Fitting a nanobody to the UPF0235 protein HVN35_01075

The surface this nanobody covers consists of two helical stretches and an adjoining loop on HVN35_01075, a UPF0235 protein from Methanobacteriaceae. Structures and outcomes here are all computed predictions, not laboratory measurements.

Target, possibly a single domain: MNRVQSTAKGITVNIEVSPNSSKFQITGYNQWRQTLEVKIKAPPSKGKANKEIMKEFSKLTGYETEIVSGHKSRRKTLRINGITEQSFVNILKKLKIDL

Starting nanobody: QVQLVESGGGLVQAGGSLRLSCAVSGRTSSILTVGWFRQAPGKEREFVATINVIIDYELYADSVKGRFTISRDTAKNMVFLQMNSLKIEDTALYYCAVKVNTKGLNVKKAGSYNYWGQGTQVTVSS

Computed backbone of the complex, before any changes:
């Protein structure tokens, strides 16, 4: 339900994934679903898509990212270990994404 | 495969300024983040500042926020730490470090970084 949840280990965030794009991109936030909209390059093969998501969110945020639910779904929950909610919000603002 | 050389350390009075430089060479295209860390005698190496090379996002330790600025010059493969309003407790050996992959990535944790410089000493006197 929450757009971003603070935990002792970092944050969790819900995403919706669109595969087969020309580049990895966080494109927006869906206020109704409370999900980040994410385009990825990988085809819908679940292993390749999940690898790309974890790698690209880790690179972008500076913290190791894991998928904690939705491994076989276009809707996934990520955990970004060690980051604060404020840092994540600020990174998204630098990408012109408002939660 | 990445080499780092720090410079710009020295002796400075409290309230003064120094600018540290980190010259980066080797396989620089793999670098995800560059960090500055410091270690005072008898203490553990602590996070100072980091810059994400993808979007130039800067992050600072609370103890230096507002006083220190990290920046980079991509044409020269240089990273800088501008240190203003220096305090005696800033006395330490300062290291630059780089992270080149996403495994165990945590920009605030020294142990996650792959390559380190030799360090440059900063000594702040009263």
């Amino acid at each position: 339900m929450n757009r971003v949840q603070s935990t002792a280990k970092g944050i969790t965030v819900n995403i919706e994934v669109s595969p087969n794009s020309s580049k990895f991109q966080i494109t927006g936030y869906n206020q109704w679903r409370q999900t980040l909209e994410v385009k990825i390059k990988a085809p819908p093969s679940k292993g390749k898509a999940n690898k790309e998501i974890m790698k690209e969110f880790s690179k972008l945020t500076g913290y190791e990212t894991e998928i904690v639910s939705g491994h076989k779904s276009r809707r996934k929950t990520l955990r970004i270990n060690g980051i604060t909610e404020q840092s994540f919000v600020n990174i998204l603002k630098k990408l012109k994404i408002d939660l | 495969q990445v080499q780092l050389v720090e410079s710009g350390g020295g002796l400075v009075q409290a309230g003064g300024s120094l600018r540290l430089s980190c010259a980066v060479s080797g396989r620089t295209s793999s670098i995800l983040t560059v960090g500055w860390f410091r270690q005072a005698p008898g203490k553990e190496r602590e996070f100072v500042a980091t810059i994400n090379v993808i979007i130039d996002y800067e992050l600072y330790a609370d103890s230096v926020k507002g006083r220190f600025t990290i920046s980079r010059d991509t044409a020269k493969n240089m990273v800088f730490l501008q240190m203003n309003s220096l305090k005696i407790e800033d006395t330490a050996l300062y290291y630059c470090a780089v992270k080149v992959n996403t495994k165990g990535l945590n920009v605030k944790k020294a142990g996650s970084y792959n390559y380190w410089g030799q360090g440059t000493q900063v000594t702040v006197s009263s």

Numbering is sequential along each chain, not by an antibody scheme. The target's helices present Lys55, Ser58 to Thr61, Asn90, Ile91 and Lys94, and its loop presents Gly62 to Glu64. Each round swaps residues in the template, the best nanobody so far, and is judged against it.

Problem. What happens on changing tyrosine 57 to isoleucine in CDR2?

Solution. Computed binding drops sharply. Tyr57 lies against the target's Asn90, Ile91 and Lys94, whereas the variant cannot be placed reliably. Isoleucine probably lacks the ring's reach and breadth.

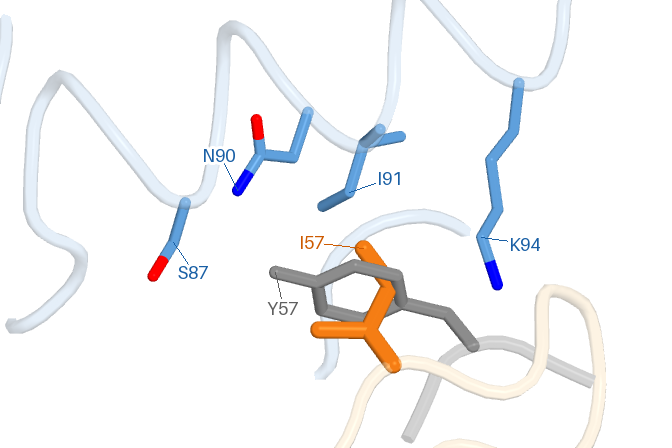
Tyrosine 57 to isoleucine near target Asn90, Ile91 and Lys94, with the old side chain gray, the new orange and target residues blue. Only one of the repeated predictions is pictured each time, with dashes for its possible hydrogen bonds; the text follows the consensus of the predictions, so the two can differ.

Problem. How does threonine 102 to valine, in CDR3, fare?

Solution. The swap is predicted to be neutral. Valine keeps threonine's contacts with target Ser58 and Lys59 and adds Lys55. Their shapes are alike, so the hydroxyl seems dispensable. The template keeps threonine.

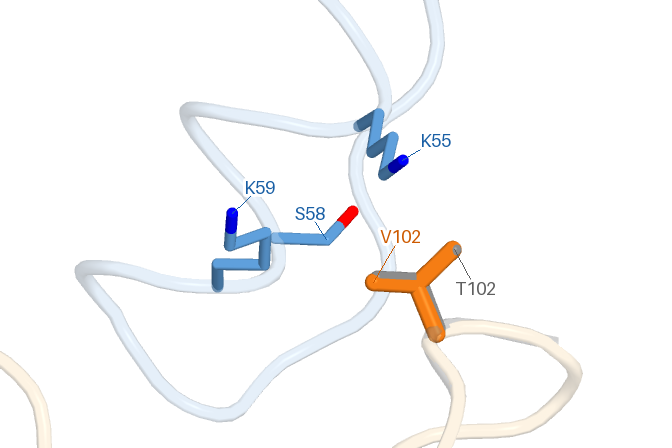
Threonine 102 to valine near target Lys55, Ser58 and Lys59.

Problem. What about asparagine 52 to leucine with isoleucine 54 to arginine, both in CDR2?

Solution. The modelled interaction gets stronger, and both swaps enter the template. Asn52 hydrogen-bonds to the backbone of target Lys59 and Leu60; leucine instead rests on Thr61 and Gly62. Ile54 touches target Lys59; arginine forms a salt bridge with Glu56 but brings positive charge near that lysine. The nanobody's Thr102 loses contact with Lys59. Neither swap can be credited alone.

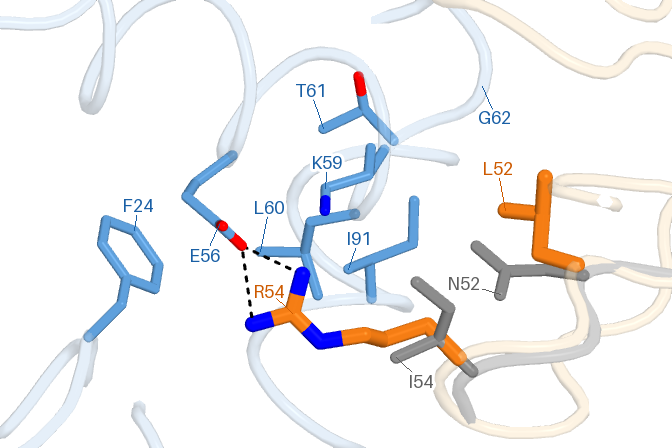
Asparagine 52 to leucine and isoleucine 54 to arginine near target Glu56 and Lys59 to Gly62.

Problem. What does valine 107 to arginine do in CDR3?

Solution. Computed binding goes down. Both residues hydrogen-bond through their backbone to target Gly62 and touch Gly62 and Tyr63. The nanobody's Leu52 loses Gly62, while its Ile55, Tyr57 and Lys108 gain contacts with target Ile91, Asn90 and Tyr63, respectively. These shifts do not clearly explain the decline.

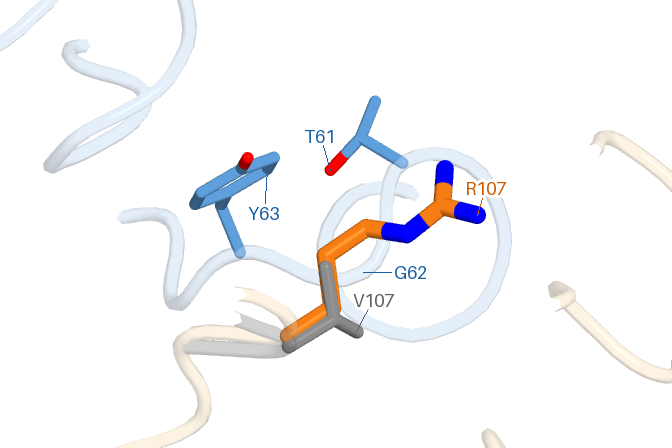
Valine 107 to arginine near target Thr61, Gly62 and Tyr63.

Problem. What follows from threonine 102 to alanine?

Solution. This is expected to be a much weaker binder. Thr102 now sits against target Lys55 and Ser58, and with alanine no dependable arrangement emerges. Since valine is tolerated, lost bulk is a likelier cause than the lost hydroxyl.

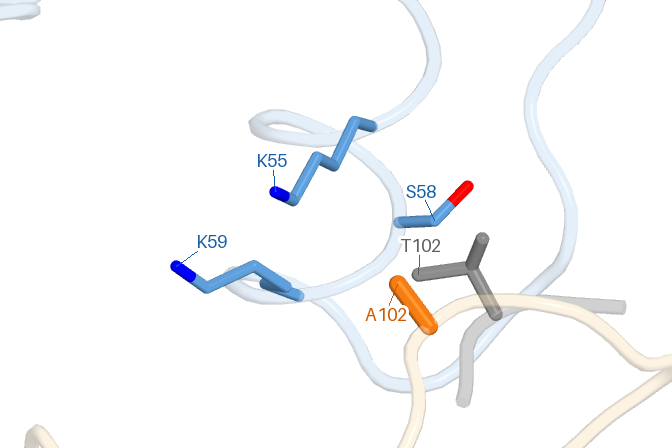
Threonine 102 to alanine near target Lys55, Ser58 and Lys59.

Problem. How does arginine 54 to histidine compare?

Solution. It is predicted to boost binding, and histidine is carried forward. The salt bridge to target Glu56 disappears, His54 makes no consistent contact, and the nanobody's Ile55 loses target Lys94. Histidine is mostly uncharged, so relief of repulsion from target Lys59 may outweigh these losses.

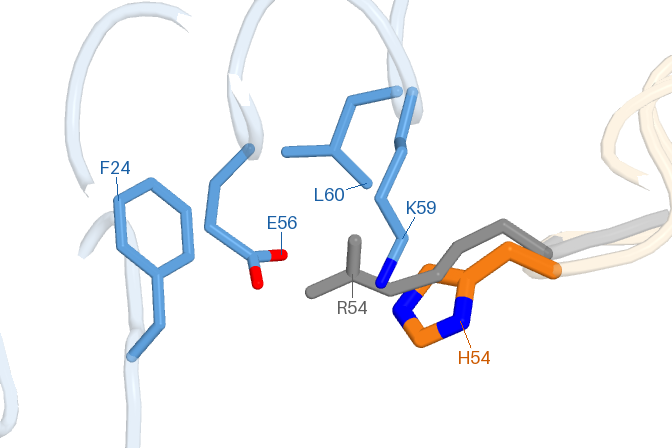
Arginine 54 to histidine near target Phe24, Glu56, Lys59 and Leu60.

Problem. What comes of leucine 52 to tyrosine together with leucine 105 to tyrosine in CDR3?

Solution. The modelled interaction gets far weaker. Tyr52 retains target Thr61 and Gly62, adding a hydrogen bond to the Thr61 backbone. Tyr105 retains target Ser58, Gly62, Tyr63 and the backbone bond with Glu64. However, the nanobody's Gly104 loses its hydrogen bond to Glu64, and its Thr102 trades target Lys55 for Lys59. Extra bulk may displace CDR3, though either ring could be responsible.

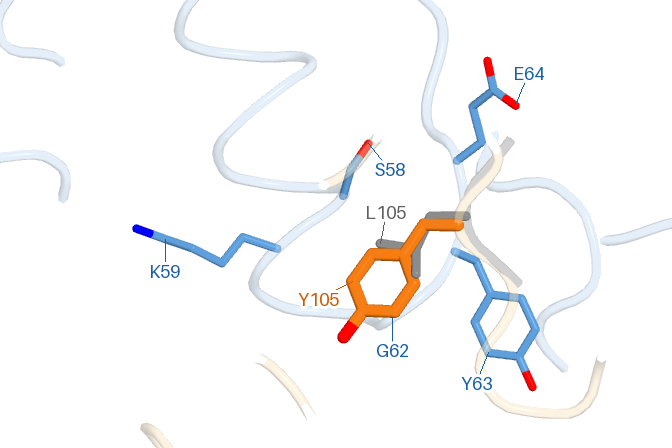
Leucine 105 to tyrosine near target Ser58, Lys59 and Gly62 to Glu64.

Problem. With His54 in the template, what does valine 107 to arginine do?

Solution. Computed binding falls steeply. The backbone bond to target Gly62 and the packing against Gly62 and Tyr63 persist, so the contacts leave this unexplained.

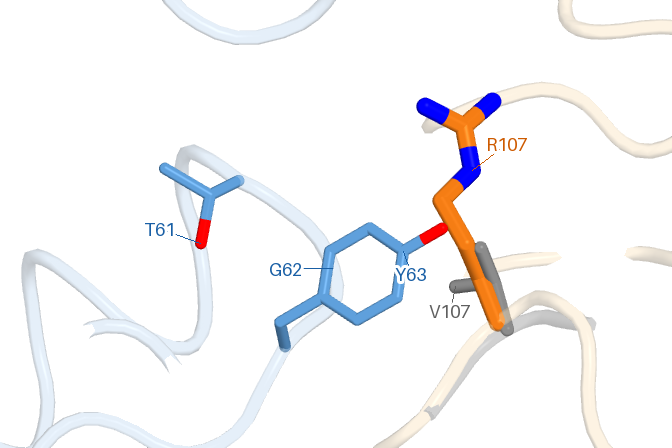
Valine 107 to arginine beside target Thr61, Gly62 and Tyr63.

Problem. What is the effect of isoleucine 55 to proline in CDR2?

Solution. It is predicted to be strongly deleterious. Ile55 makes a hydrophobic contact with target Leu60, while the variant has no convincing placement. Proline is shorter and restricts the backbone, possibly distorting CDR2.

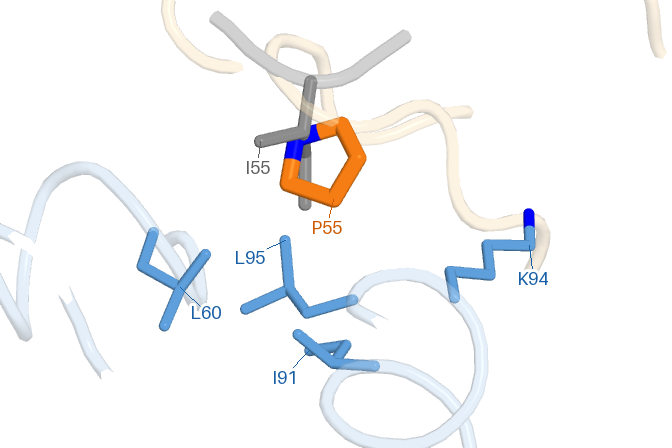
Isoleucine 55 to proline near target Leu60, Ile91, Lys94 and Leu95.

Problem. How does threonine 102 to lysine turn out?

Solution. It is predicted to diminish binding greatly. Threonine's fit against target Lys55 and Ser58 gives way to an uncertain complex. A long, positive side chain probably suits this lysine-flanked spot poorly.

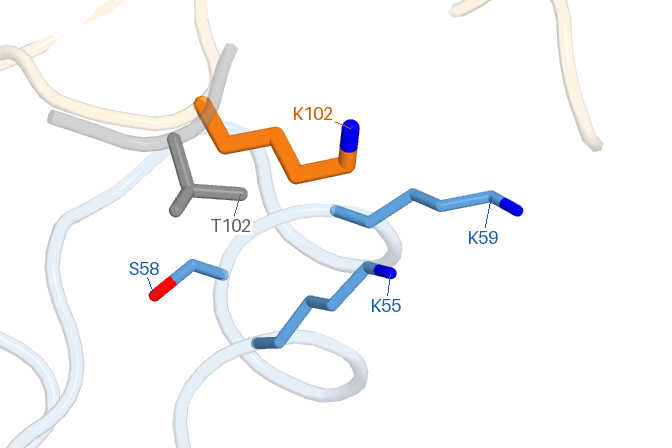
Threonine 102 to lysine near target Lys55, Ser58 and Lys59.

Problem. What if CDR3 takes both glycine 104 to serine and leucine 105 to glutamine?

Solution. A far weaker binder is expected, with no reliable position on the target. In the template, both residues hydrogen-bond through their backbones to target Glu64, and Leu105 covers Ser58, Gly62 and Tyr63. Lost glycine flexibility, lost hydrophobic packing or both could be responsible.

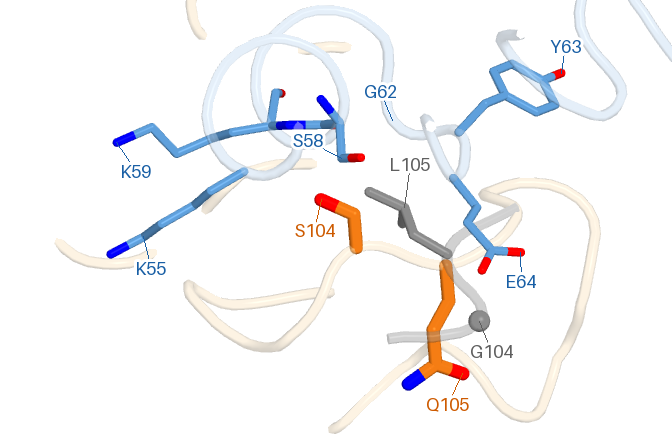
Glycine 104 to serine and leucine 105 to glutamine near target Ser58 and Gly62 to Glu64.

Problem. And glycine 104 to aspartate on its own?

Solution. Computed binding goes down heavily. Glycine's backbone bonds to target Glu64, but the variant cannot be positioned with confidence. Aspartate may repel that glutamate, and any side chain might strain the loop here.

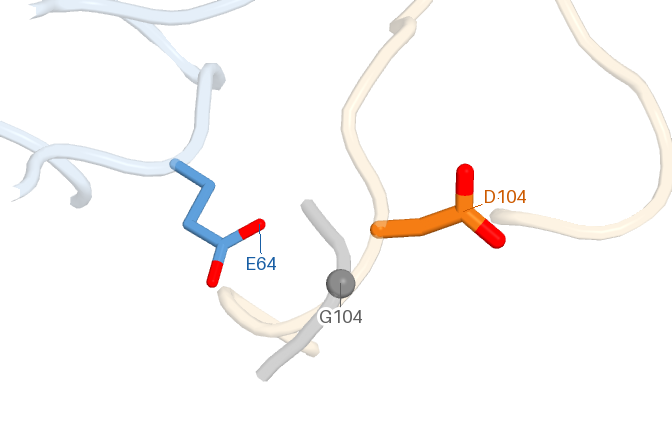
Glycine 104 to aspartate near target Glu64.

Problem. What results from asparagine 106 to leucine in CDR3?

Solution. The modelled interaction weakens markedly. Asn106 lies against target Tyr63, and leucine yields no trustworthy complex. That contact alone does not explain why; the polar amide may support the loop's shape.

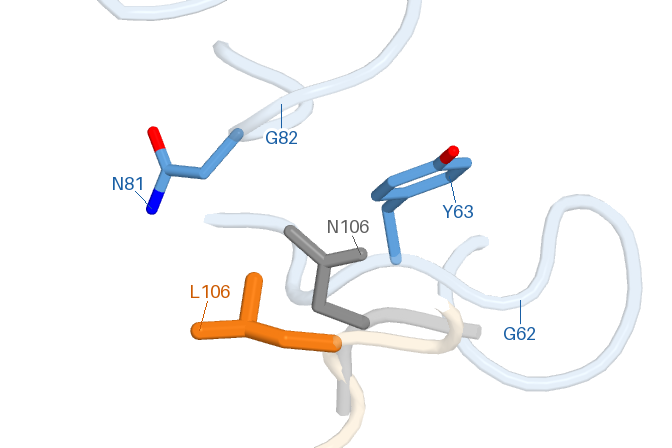
Asparagine 106 to leucine near target Gly62, Tyr63, Asn81 and Gly82.

Problem. How does leucine 32 to glutamine, in CDR1, perform?

Solution. The swap is predicted to be highly deleterious. Leu32 leans on target Lys59, whereas the variant finds no dependable fit. Lysine has a hydrocarbon stem, which a polar amide probably covers less well.

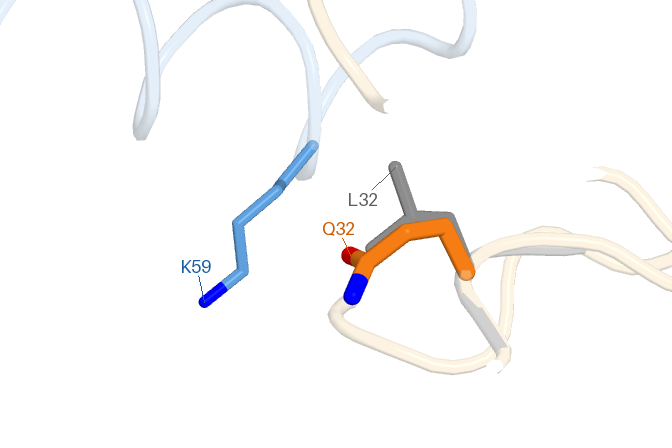
Leucine 32 to glutamine near target Lys59, with the variant laid onto the earlier design's pose.

Problem. What about leucine 32 to isoleucine?

Solution. Computed binding goes up, and isoleucine joins the template. Both residues touch target Lys59, so no new contact explains the gain. Isoleucine stays hydrophobic, and its branching may fit the lysine's stem better.

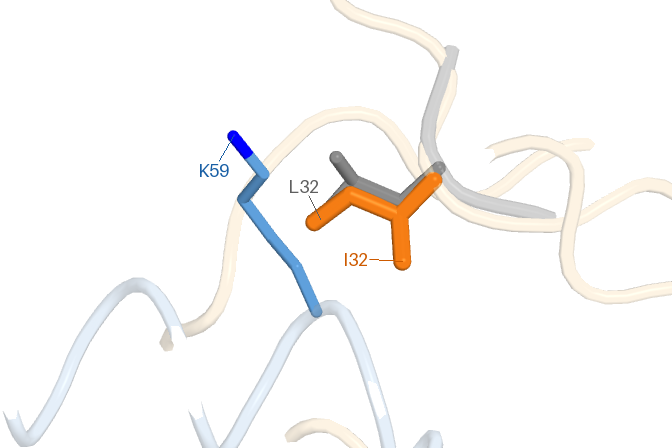
Leucine 32 to isoleucine near target Lys59.

Problem. With Ile32 in place, how does valine 107 to arginine fare?

Solution. It is predicted to diminish binding severely. Contacts with target Gly62 and Tyr63 survive, while the nanobody's Leu52 loses Gly62 and its Ile55 gains target Ile91. Declines on three templates suggest that compact valine suits this site better than long, charged arginine.

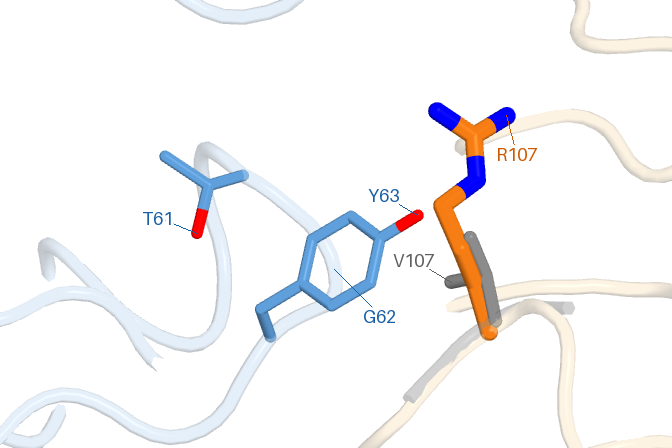
Valine 107 to arginine alongside target Thr61, Gly62 and Tyr63.

Problem. What does leucine 59 to tyrosine do in CDR2?

Solution. It is predicted to be beneficial and is kept. The nanobody's Leu59 only grazes target Ser87, whereas tyrosine hydrogen-bonds to the backbone of target Thr61 and rests against Tyr63. Its longer reach and hydroxyl likely put an underused position to work.

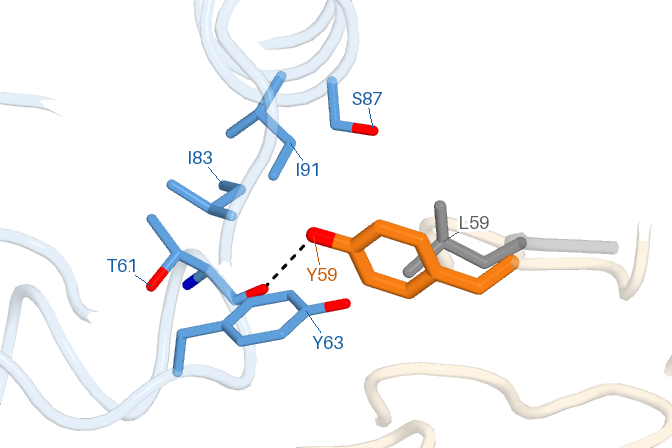
Leucine 59 to tyrosine near target Thr61, Tyr63 and Ser87.

The best design carries Ile32, Leu52, His54 and Tyr59 and is expected to be a much stronger binder than the start. Its interface is confidently modelled, with His54 now touching target Lys59.

Final nanobody: QVQLVESGGGLVQAGGSLRLSCAVSGRTSSIITVGWFRQAPGKEREFVATILVHIDYEYYADSVKGRFTISRDTAKNMVFLQMNSLKIEDTALYYCAVKVNTKGLNVKKAGSYNYWGQGTQVTVSS

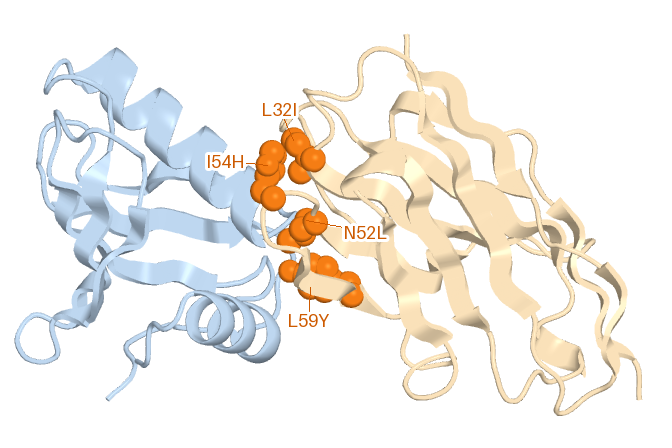
The final complex, with the target pale blue, the nanobody pale orange and side chains that differ from the start as orange spheres.

Along the target's helices, the predictions favor hydrophobic packing: nanobody Ile32 on target Lys59, Ile55 on Leu60, and the Tyr57 ring across Asn90, Ile91 and Lys94. Nanobody position 102 prefers a small branched side chain, threonine or valine, and position 54 prefers histidine to arginine.

Around the target's Thr61 to Glu64, they favor backbone hydrogen bonds from the nanobody's Gly104, Leu105 and Val107, with Asn106 retained and Tyr59 reaching in. Leu52 fits here too, though it is never tested alone.

They disfavor, in the nanobody, glutamine at 32, proline at 55, isoleucine at 57, alanine or lysine at 102, aspartate at 104, leucine at 106 and arginine at 107, along with the paired tyrosines at 52 and 105 and the Ser104 and Gln105 combination.